# Shaping a Minibinder for a MerR-Type Domain

The target is an HTH merR-type domain-containing protein from Thermococci, and the sequence used here may represent a single domain. Its binding site lies mainly on helices, where hydrophobic side chains are bordered by charged residues and exposed loop backbone.

Target sequence: MRVVVTARNTRELLRKLDEMLGEDVTEVYINMRPTKEIIVRILENAPNVRLIGCPPSLYPKVSKKVIRALEQMGIKLVPVERRRGRPRKYDEETVRRIQELIRSGKTAREISETLGIPLRTLYYMISGR

Starting binder, 73 residues: SAPAAAAFKGGFPRLYLFLLVRYVAQNFPGTAEGIERLRAARARVAAGEPDFDEDEKQRFYRMVDREIAAAEQ

A model of the two together, with the target as the first chain:
Amino acid sequence: MRVVVTARNTRELLRKLDEMLGEDVTEVYINMRPTKEIIVRILENAPNVRLIGCPPSLYPKVSKKVIRALEQMGIKLVPVERRRGRPRKYDEETVRRIQELIRSGKTAREISETLGIPLRTLYYMISGR
Amino acid sequence: SAPAAAAFKGGFPRLYLFLLVRYVAQNFPGTAEGIERLRAARARVAAGEPDFDEDEKQRFYRMVDREIAAAEQ
Repeated sequence: MRVVVTARNTRELLRKLDEMLGEDVTEVYINMRPTKEIIVRILENAPNVRLIGCPPSLYPKVSKKVIRALEQMGIKLVPVERRRGRPRKYDEETVRRIQELIRSGKTAREISETLGIPLRTLYYMISGR
Repeated sequence: SAPAAAAFKGGFPRLYLFLLVRYVAQNFPGTAEGIERLRAARARVAAGEPDFDEDEKQRFYRMVDREIAAAEQ
């Protein structure tokens, strides 16, 4: 599962990491520089994490020793561009859950309410455009 | 473990210990060697190496104890 965690400061970020991450999380995006403290907290809460994303402008500030250490443990730390106001590419797990709900006979409205996806966005995904 | 220790020479022992737990879980699952390494890491933190505050100690213990319990199944 992929999780996006945004915060205004480090304390808020760490609190959200404790609340939002779990054993099923494999990819994490954060909107701040991945410090050693933040990386440790991610590892504590998402023991199966394979990818940590951060803003491209902050990526060059991350220690190369830290990046290599993470890679040796099967964890990629990469710059990820995020755009506001455009439909996000939903991950394969979210698309699979939508397909399962459709097969079970759920309406688009029911799926929208269950998954928290706006109805217009859901119609776009189902249409295959 | 040798690869994790070599990567962390020169000073982020806190991150090293959390990565060490992940390394042991990946490379020595369910083994006596894995359990011994996890217990040794736990003992180091209990002895104040590195100097974690109490909250950090409890977070580390929780992670290590979870992995030991899983290995002893």

At the outset, binder helix 2 lies against target Val40, Leu43, Ala69 and Met73, while helix 4 reaches target Asp18 and Glu44. Each design is compared with the baseline, the best design so far. All structures are computed, so every effect on binding is a prediction, not a measurement.

## 1. Leu19Ile

At first look, Leu19Ile seems to hurt predicted binding. Leu19, in binder helix 2, rests against target Leu43, Ala69 and Met73. Isoleucine branches closer to the backbone and may fit this patch less well, though the variant has no reliable pose to confirm it. Leucine stays.

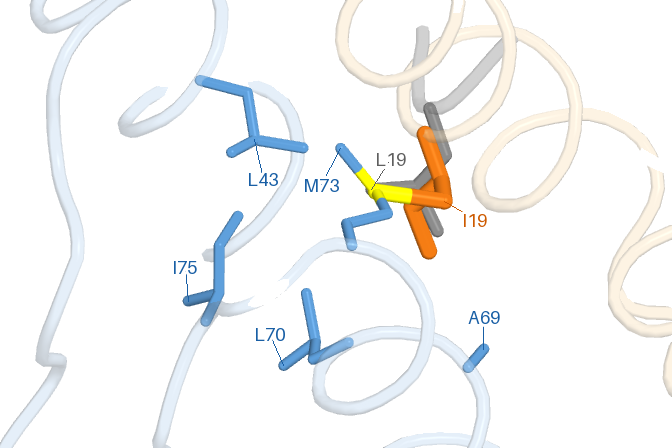
Leu19Ile, with the old side chain in gray, the new one in orange, and target residues including Leu43, Ala69 and Met73 in blue. Dashes in these pictures mark polar contacts in a single prediction; some don't hold up in repeat predictions, and the text doesn't count them.

## 2. Tyr23Phe

Of the baseline and the Tyr23Phe variant, the better predicted binder is the baseline. Tyr23, in binder helix 2, touches target Met73. Phenylalanine lacks only the hydroxyl, but no target hydrogen bond involves that group and the variant's placement is uncertain, so the loss is unexplained.

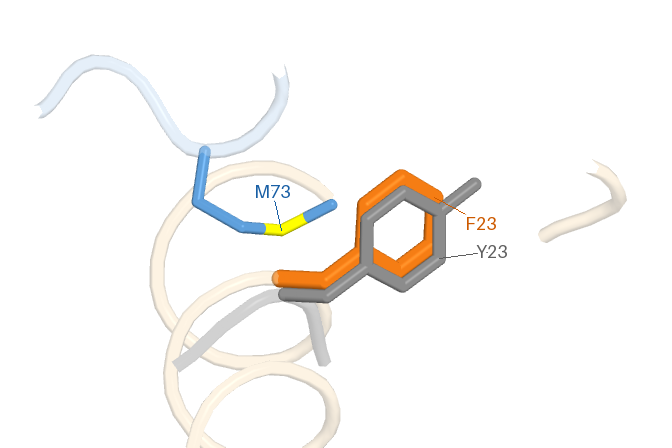
Tyr23Phe beside target Met73.

## 3. Phe12Trp

What Phe12Trp does to predicted binding is essentially nothing. Phe12, in a binder loop, lies against target Lys36 and Lys65. Another aromatic ring might cover their hydrocarbon stems equally well, but tryptophan cannot be placed with confidence. Phenylalanine stays.

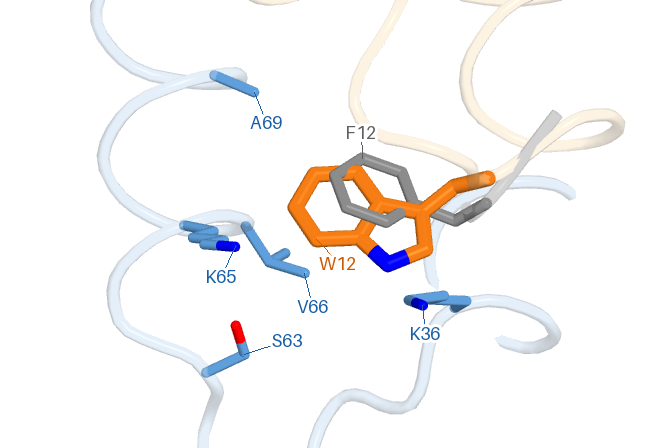
Phe12Trp near target Lys36, Lys65 and Val66.

## 4. Ala2Phe

Per the model, Ala2Phe probably enhances recognition of the target. Neither residue makes a steady target contact from the binder's N-terminal loop, so the benefit may be indirect. Binder Ala4 gains contact with target Ala69 and a backbone hydrogen bond to Gln72, and binder Phe8 reaches target Lys36. Binder Phe12 and Leu19 release target Lys65 and Ala69, respectively. The change is carried forward.

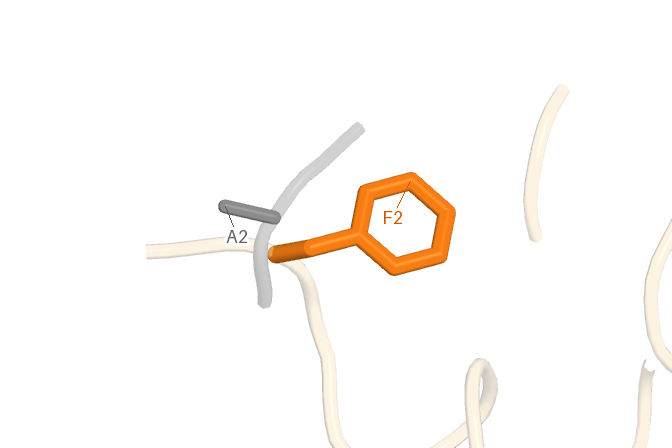
Ala2Phe, with no target residue near enough to draw.

## 5. Met63Val

If Met63Val is made, the binder is expected to bind better. In binder helix 4, methionine only grazes target Leu43, whereas valine sits against Glu44. Binder Phe12 also gains contact with target Val40. The shorter side chain may let the helix seat more comfortably, and it joins the baseline.

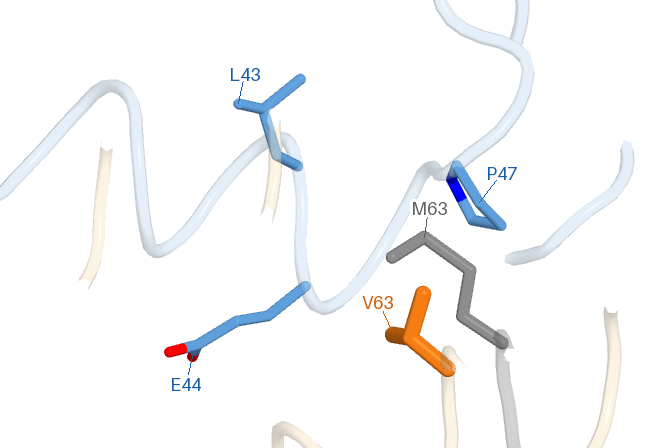
Met63Val near target Leu43, Glu44 and Pro47.

## 6. Ala70Lys

On a quick assessment, Ala70Lys seems to help predicted binding. Alanine, in binder helix 4, has no steady partner, while the long, positive lysine forms a salt bridge with target Glu23. Binder Arg66 gains a hydrogen bond to the backbone of target Glu44, and binder Phe12 leaves target Val40. Lysine is kept, although the gain need not come from its own salt bridge.

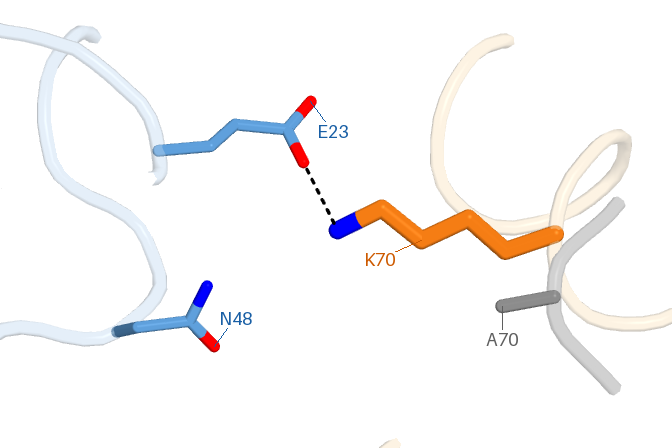
Ala70Lys near target Glu23 and Asn48.

## 7. Phe18Thr

Between the baseline and the Phe18Thr variant, the better predicted binder is the variant. In binder helix 2, phenylalanine touches target Val40, Leu43 and Glu44; threonine keeps the hydrophobic partners and clears Glu44. Relief of crowding may outweigh losses elsewhere, including the hydrogen bond from binder Arg22 to the backbone of target Met73. Threonine is carried forward.

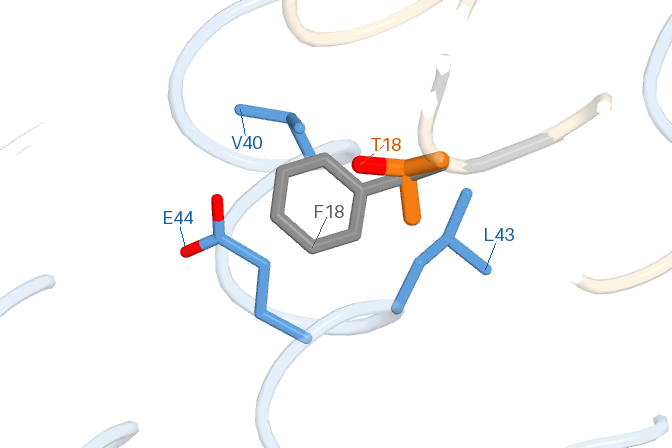
Phe18Thr beside target Val40, Leu43 and Glu44.

## 8. Lys70Ala

Relative to the baseline, Lys70Ala does essentially nothing to modelled binding. The reversal removes the salt bridge to target Glu23, which thus appears dispensable in this background. Exposed ion pairs often contribute little, but the contacts do not explain why lysine helps in design 6. Lysine stays.

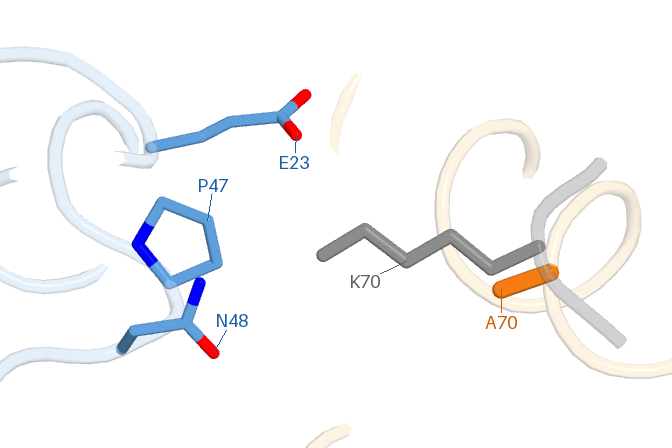
Lys70Ala near target Glu23, Pro47 and Asn48.

## 9. Lys70Tyr

According to the model, Lys70Tyr probably leaves recognition intact. A hydrogen bond to target Glu23 replaces the salt bridge, and binder Phe12 regains target Val40. This again suggests that the position does not need a charge. The baseline is unchanged.

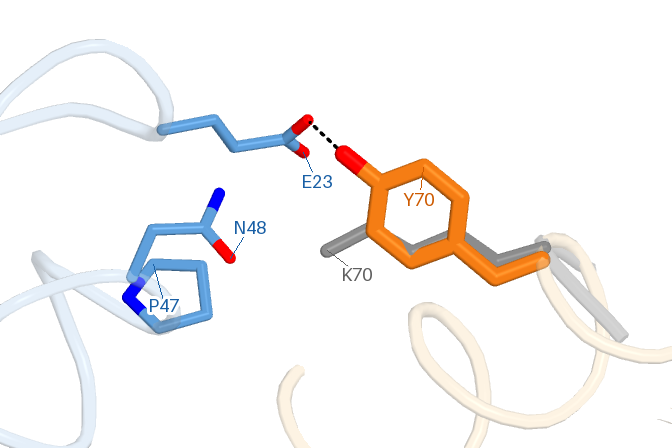
Lys70Tyr near target Glu23, Pro47 and Asn48.

## 10. Leu15Trp

With Leu15Trp, the binder is predicted to bind worse. Leu15, in binder helix 2, touches target Lys36 and Val40, and tryptophan additionally reaches Ile39, Val66 and Leu70. However, binder Ala4 loses target Ala69 and Gln72, and binder Phe8 loses target Lys36. The large ring appears to gain contacts at the expense of helix 1, so leucine stays.

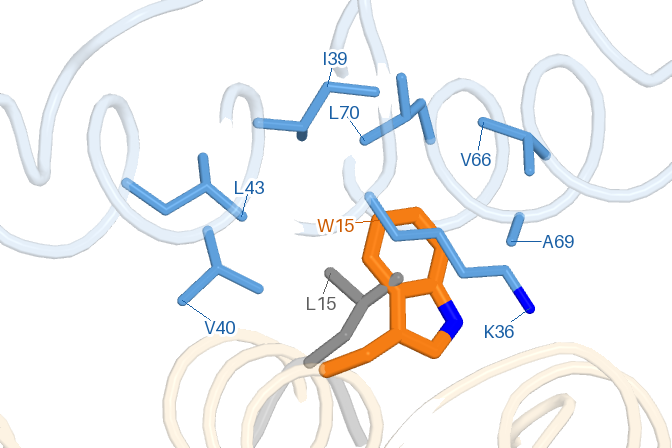
Leu15Trp among target Lys36, Ile39, Val40, Val66 and Leu70.

## 11. Ala4Leu

At first look, Ala4Leu seems neutral for predicted binding. In binder helix 1, both residues touch target Arg68 and Ala69 and make a backbone hydrogen bond to Gln72. Leucine adds packing against Gln72 without evident benefit, perhaps because the backbone bond matters more than side-chain size. Alanine stays.

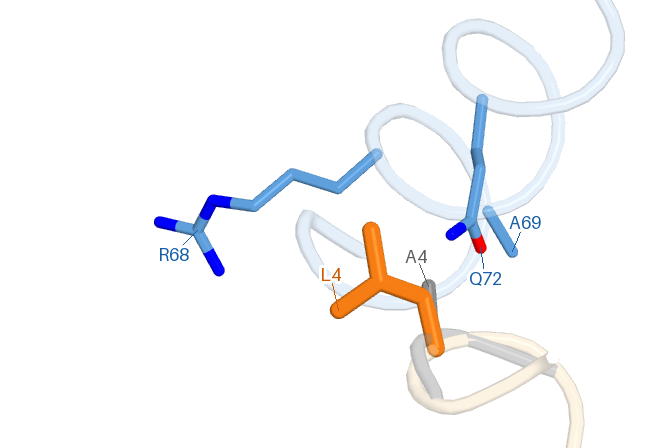
Ala4Leu beside target Arg68, Ala69 and Gln72.

## 12. Thr18Trp

Of the baseline and the Thr18Trp variant, the baseline is by far the better predicted binder. Like phenylalanine before it, tryptophan extends beyond target Val40 and Leu43 to Glu44. That glutamate loses its salt bridge with binder Arg14 and now lies near the like-charged binder Glu56. Bulk here probably disturbs the surrounding charge pairing.

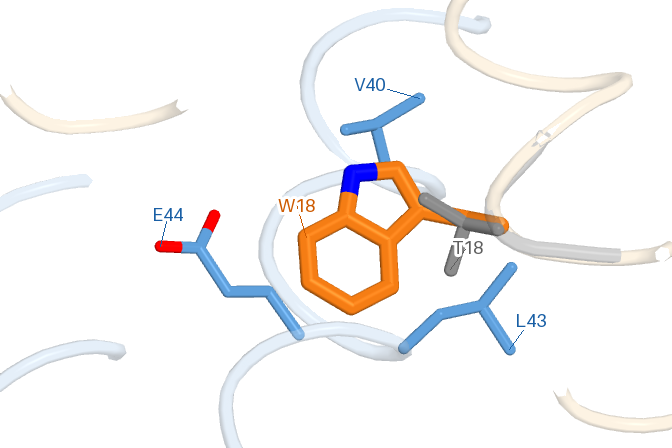
Thr18Trp beside target Val40, Leu43 and Glu44.

## 13. Leu15Tyr

What Leu15Tyr does to predicted binding is reduce it sharply. Tyrosine keeps target Val40 but trades Lys36 for Ile39, and binder Ala4 and Phe8 lose the same contacts as in design 10. A large ring again seems to unsettle helix 1, and a hydroxyl in hydrophobic surroundings may add to the cost. Leucine stays.

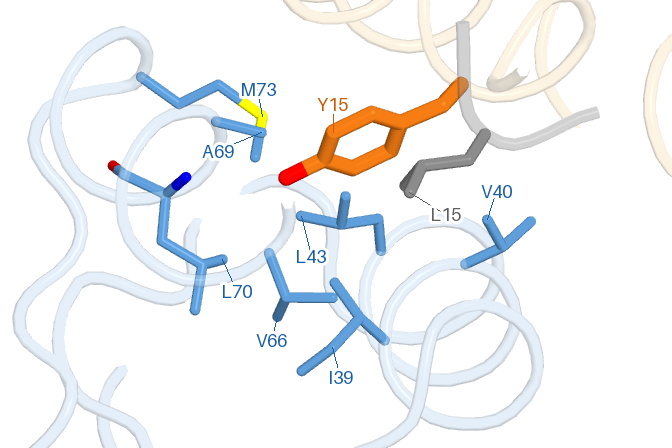
Leu15Tyr among target Ile39, Val40, Leu43 and Val66.

## 14. Arg14Leu

Per the model, Arg14Leu probably preserves recognition of the target. Arg14, in binder helix 2, forms salt bridges with target Glu37 and Glu44, touches Val40 and lies near the positive Arg41. Leucine retains only Val40, and binder Arg59 loses its bridge to target Asp18. Reduced repulsion and new contacts from binder Phe12 and Arg22 may compensate. Arginine stays.

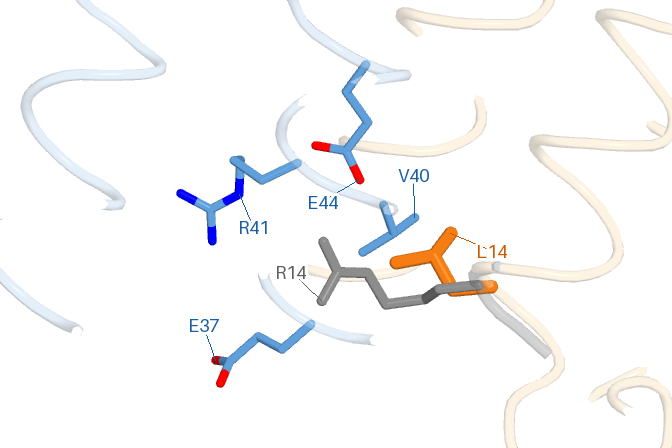
Arg14Leu near target Glu37, Val40, Arg41 and Glu44.

## 15. Ala5Gly

If Ala5Gly is made, the binder is expected to bind about equally well. Either residue in binder helix 1 merely brushes target Ala69 and Gln72, so the methyl group probably adds little to the interface. Alanine stays.

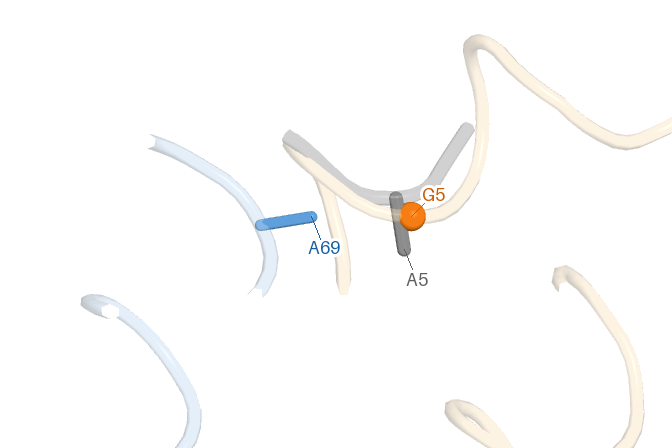
Ala5Gly near target Ala69.

## 16. Phe12Leu

On a quick assessment, Phe12Leu seems to hurt predicted binding badly. The baseline's ring spans target Lys36 and Glu37, while leucine reaches only Lys36. Binder Phe8 and Leu15 both lose that lysine, although helix 2 gains hydrophobic contacts elsewhere. Since tryptophan is tolerated in design 3, this loop position may need a broad aromatic face. Phenylalanine stays.

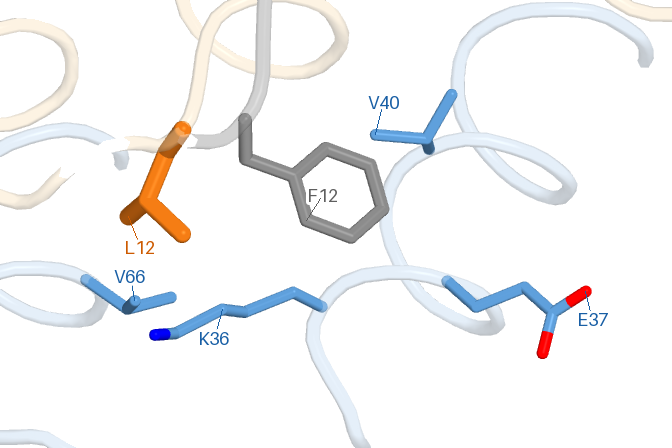
Phe12Leu near target Lys36, Glu37, Val40 and Val66.

## 17. Arg59Gln

Between the baseline and the Arg59Gln variant, the baseline is predicted to bind far better. Arg59, in binder helix 4, forms salt bridges with target Asp18 and Glu44 and lies against Arg41 despite their like charges. The shorter, neutral glutamine only skims Glu44. Losing this whole network is the likely cause, and arginine stays.

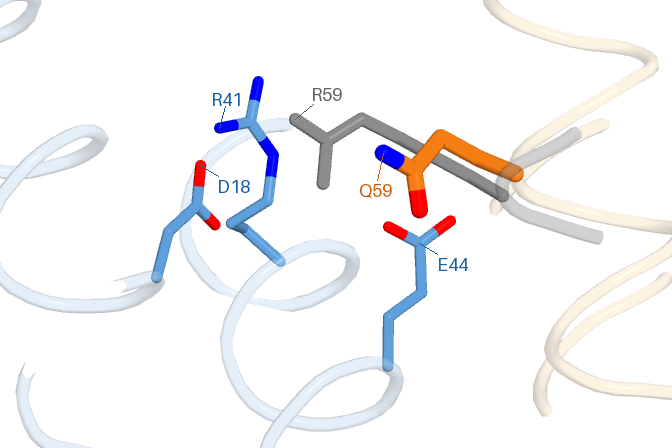
Arg59Gln near target Asp18, Arg41 and Glu44.

## What the target asks of a binder

The best design is design 7, which combines Ala2Phe, Phe18Thr, Met63Val and Ala70Lys. It is predicted to bind far better than the start, and its interface is modelled with confidence.

Final sequence: SFPAAAAFKGGFPRLYLTLLVRYVAQNFPGTAEGIERLRAARARVAAGEPDFDEDEKQRFYRVVDREIAKAEQ

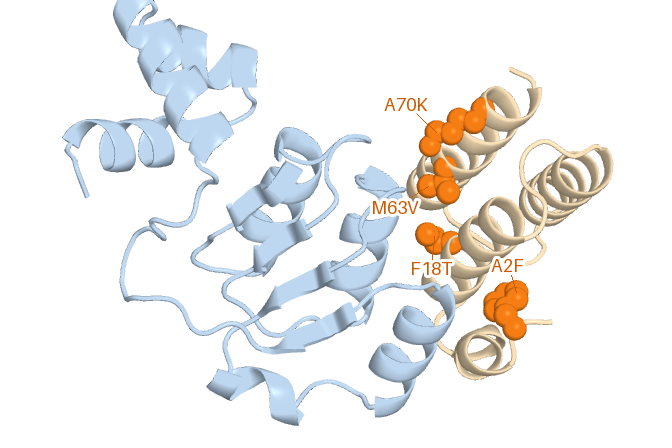
The final complex, with the target in pale blue, the binder in pale orange and the side chains that differ from the start as orange spheres.

The predictions favor modest side chains where binder helix 2 meets target Val40 and Leu43: leucine at 15 and 19, and threonine at 18. Further along, they prefer tyrosine to phenylalanine at 23, against target Met73. Binder Arg22 hydrogen-bonds to the backbone of target Pro47 and Val49, though no design tests its importance.

Around this core, they favor an aromatic ring at binder position 12 beside target Lys36, arginine at 59 for target Asp18 and Glu44, and valine over methionine at 63. Phenylalanine is preferred at 2 and touches target Met73 in the final model. Binder positions 4, 5, 14 and 70 tolerate the alternatives tried in the final background.

The changes to avoid, by these predictions, are aromatic bulk at 15 or 18, isoleucine at 19, and loss of the ring at 12 or the arginine at 59. A side chain that touches more of the target can still lower predicted affinity, so each change must be read alongside what its neighbors lose.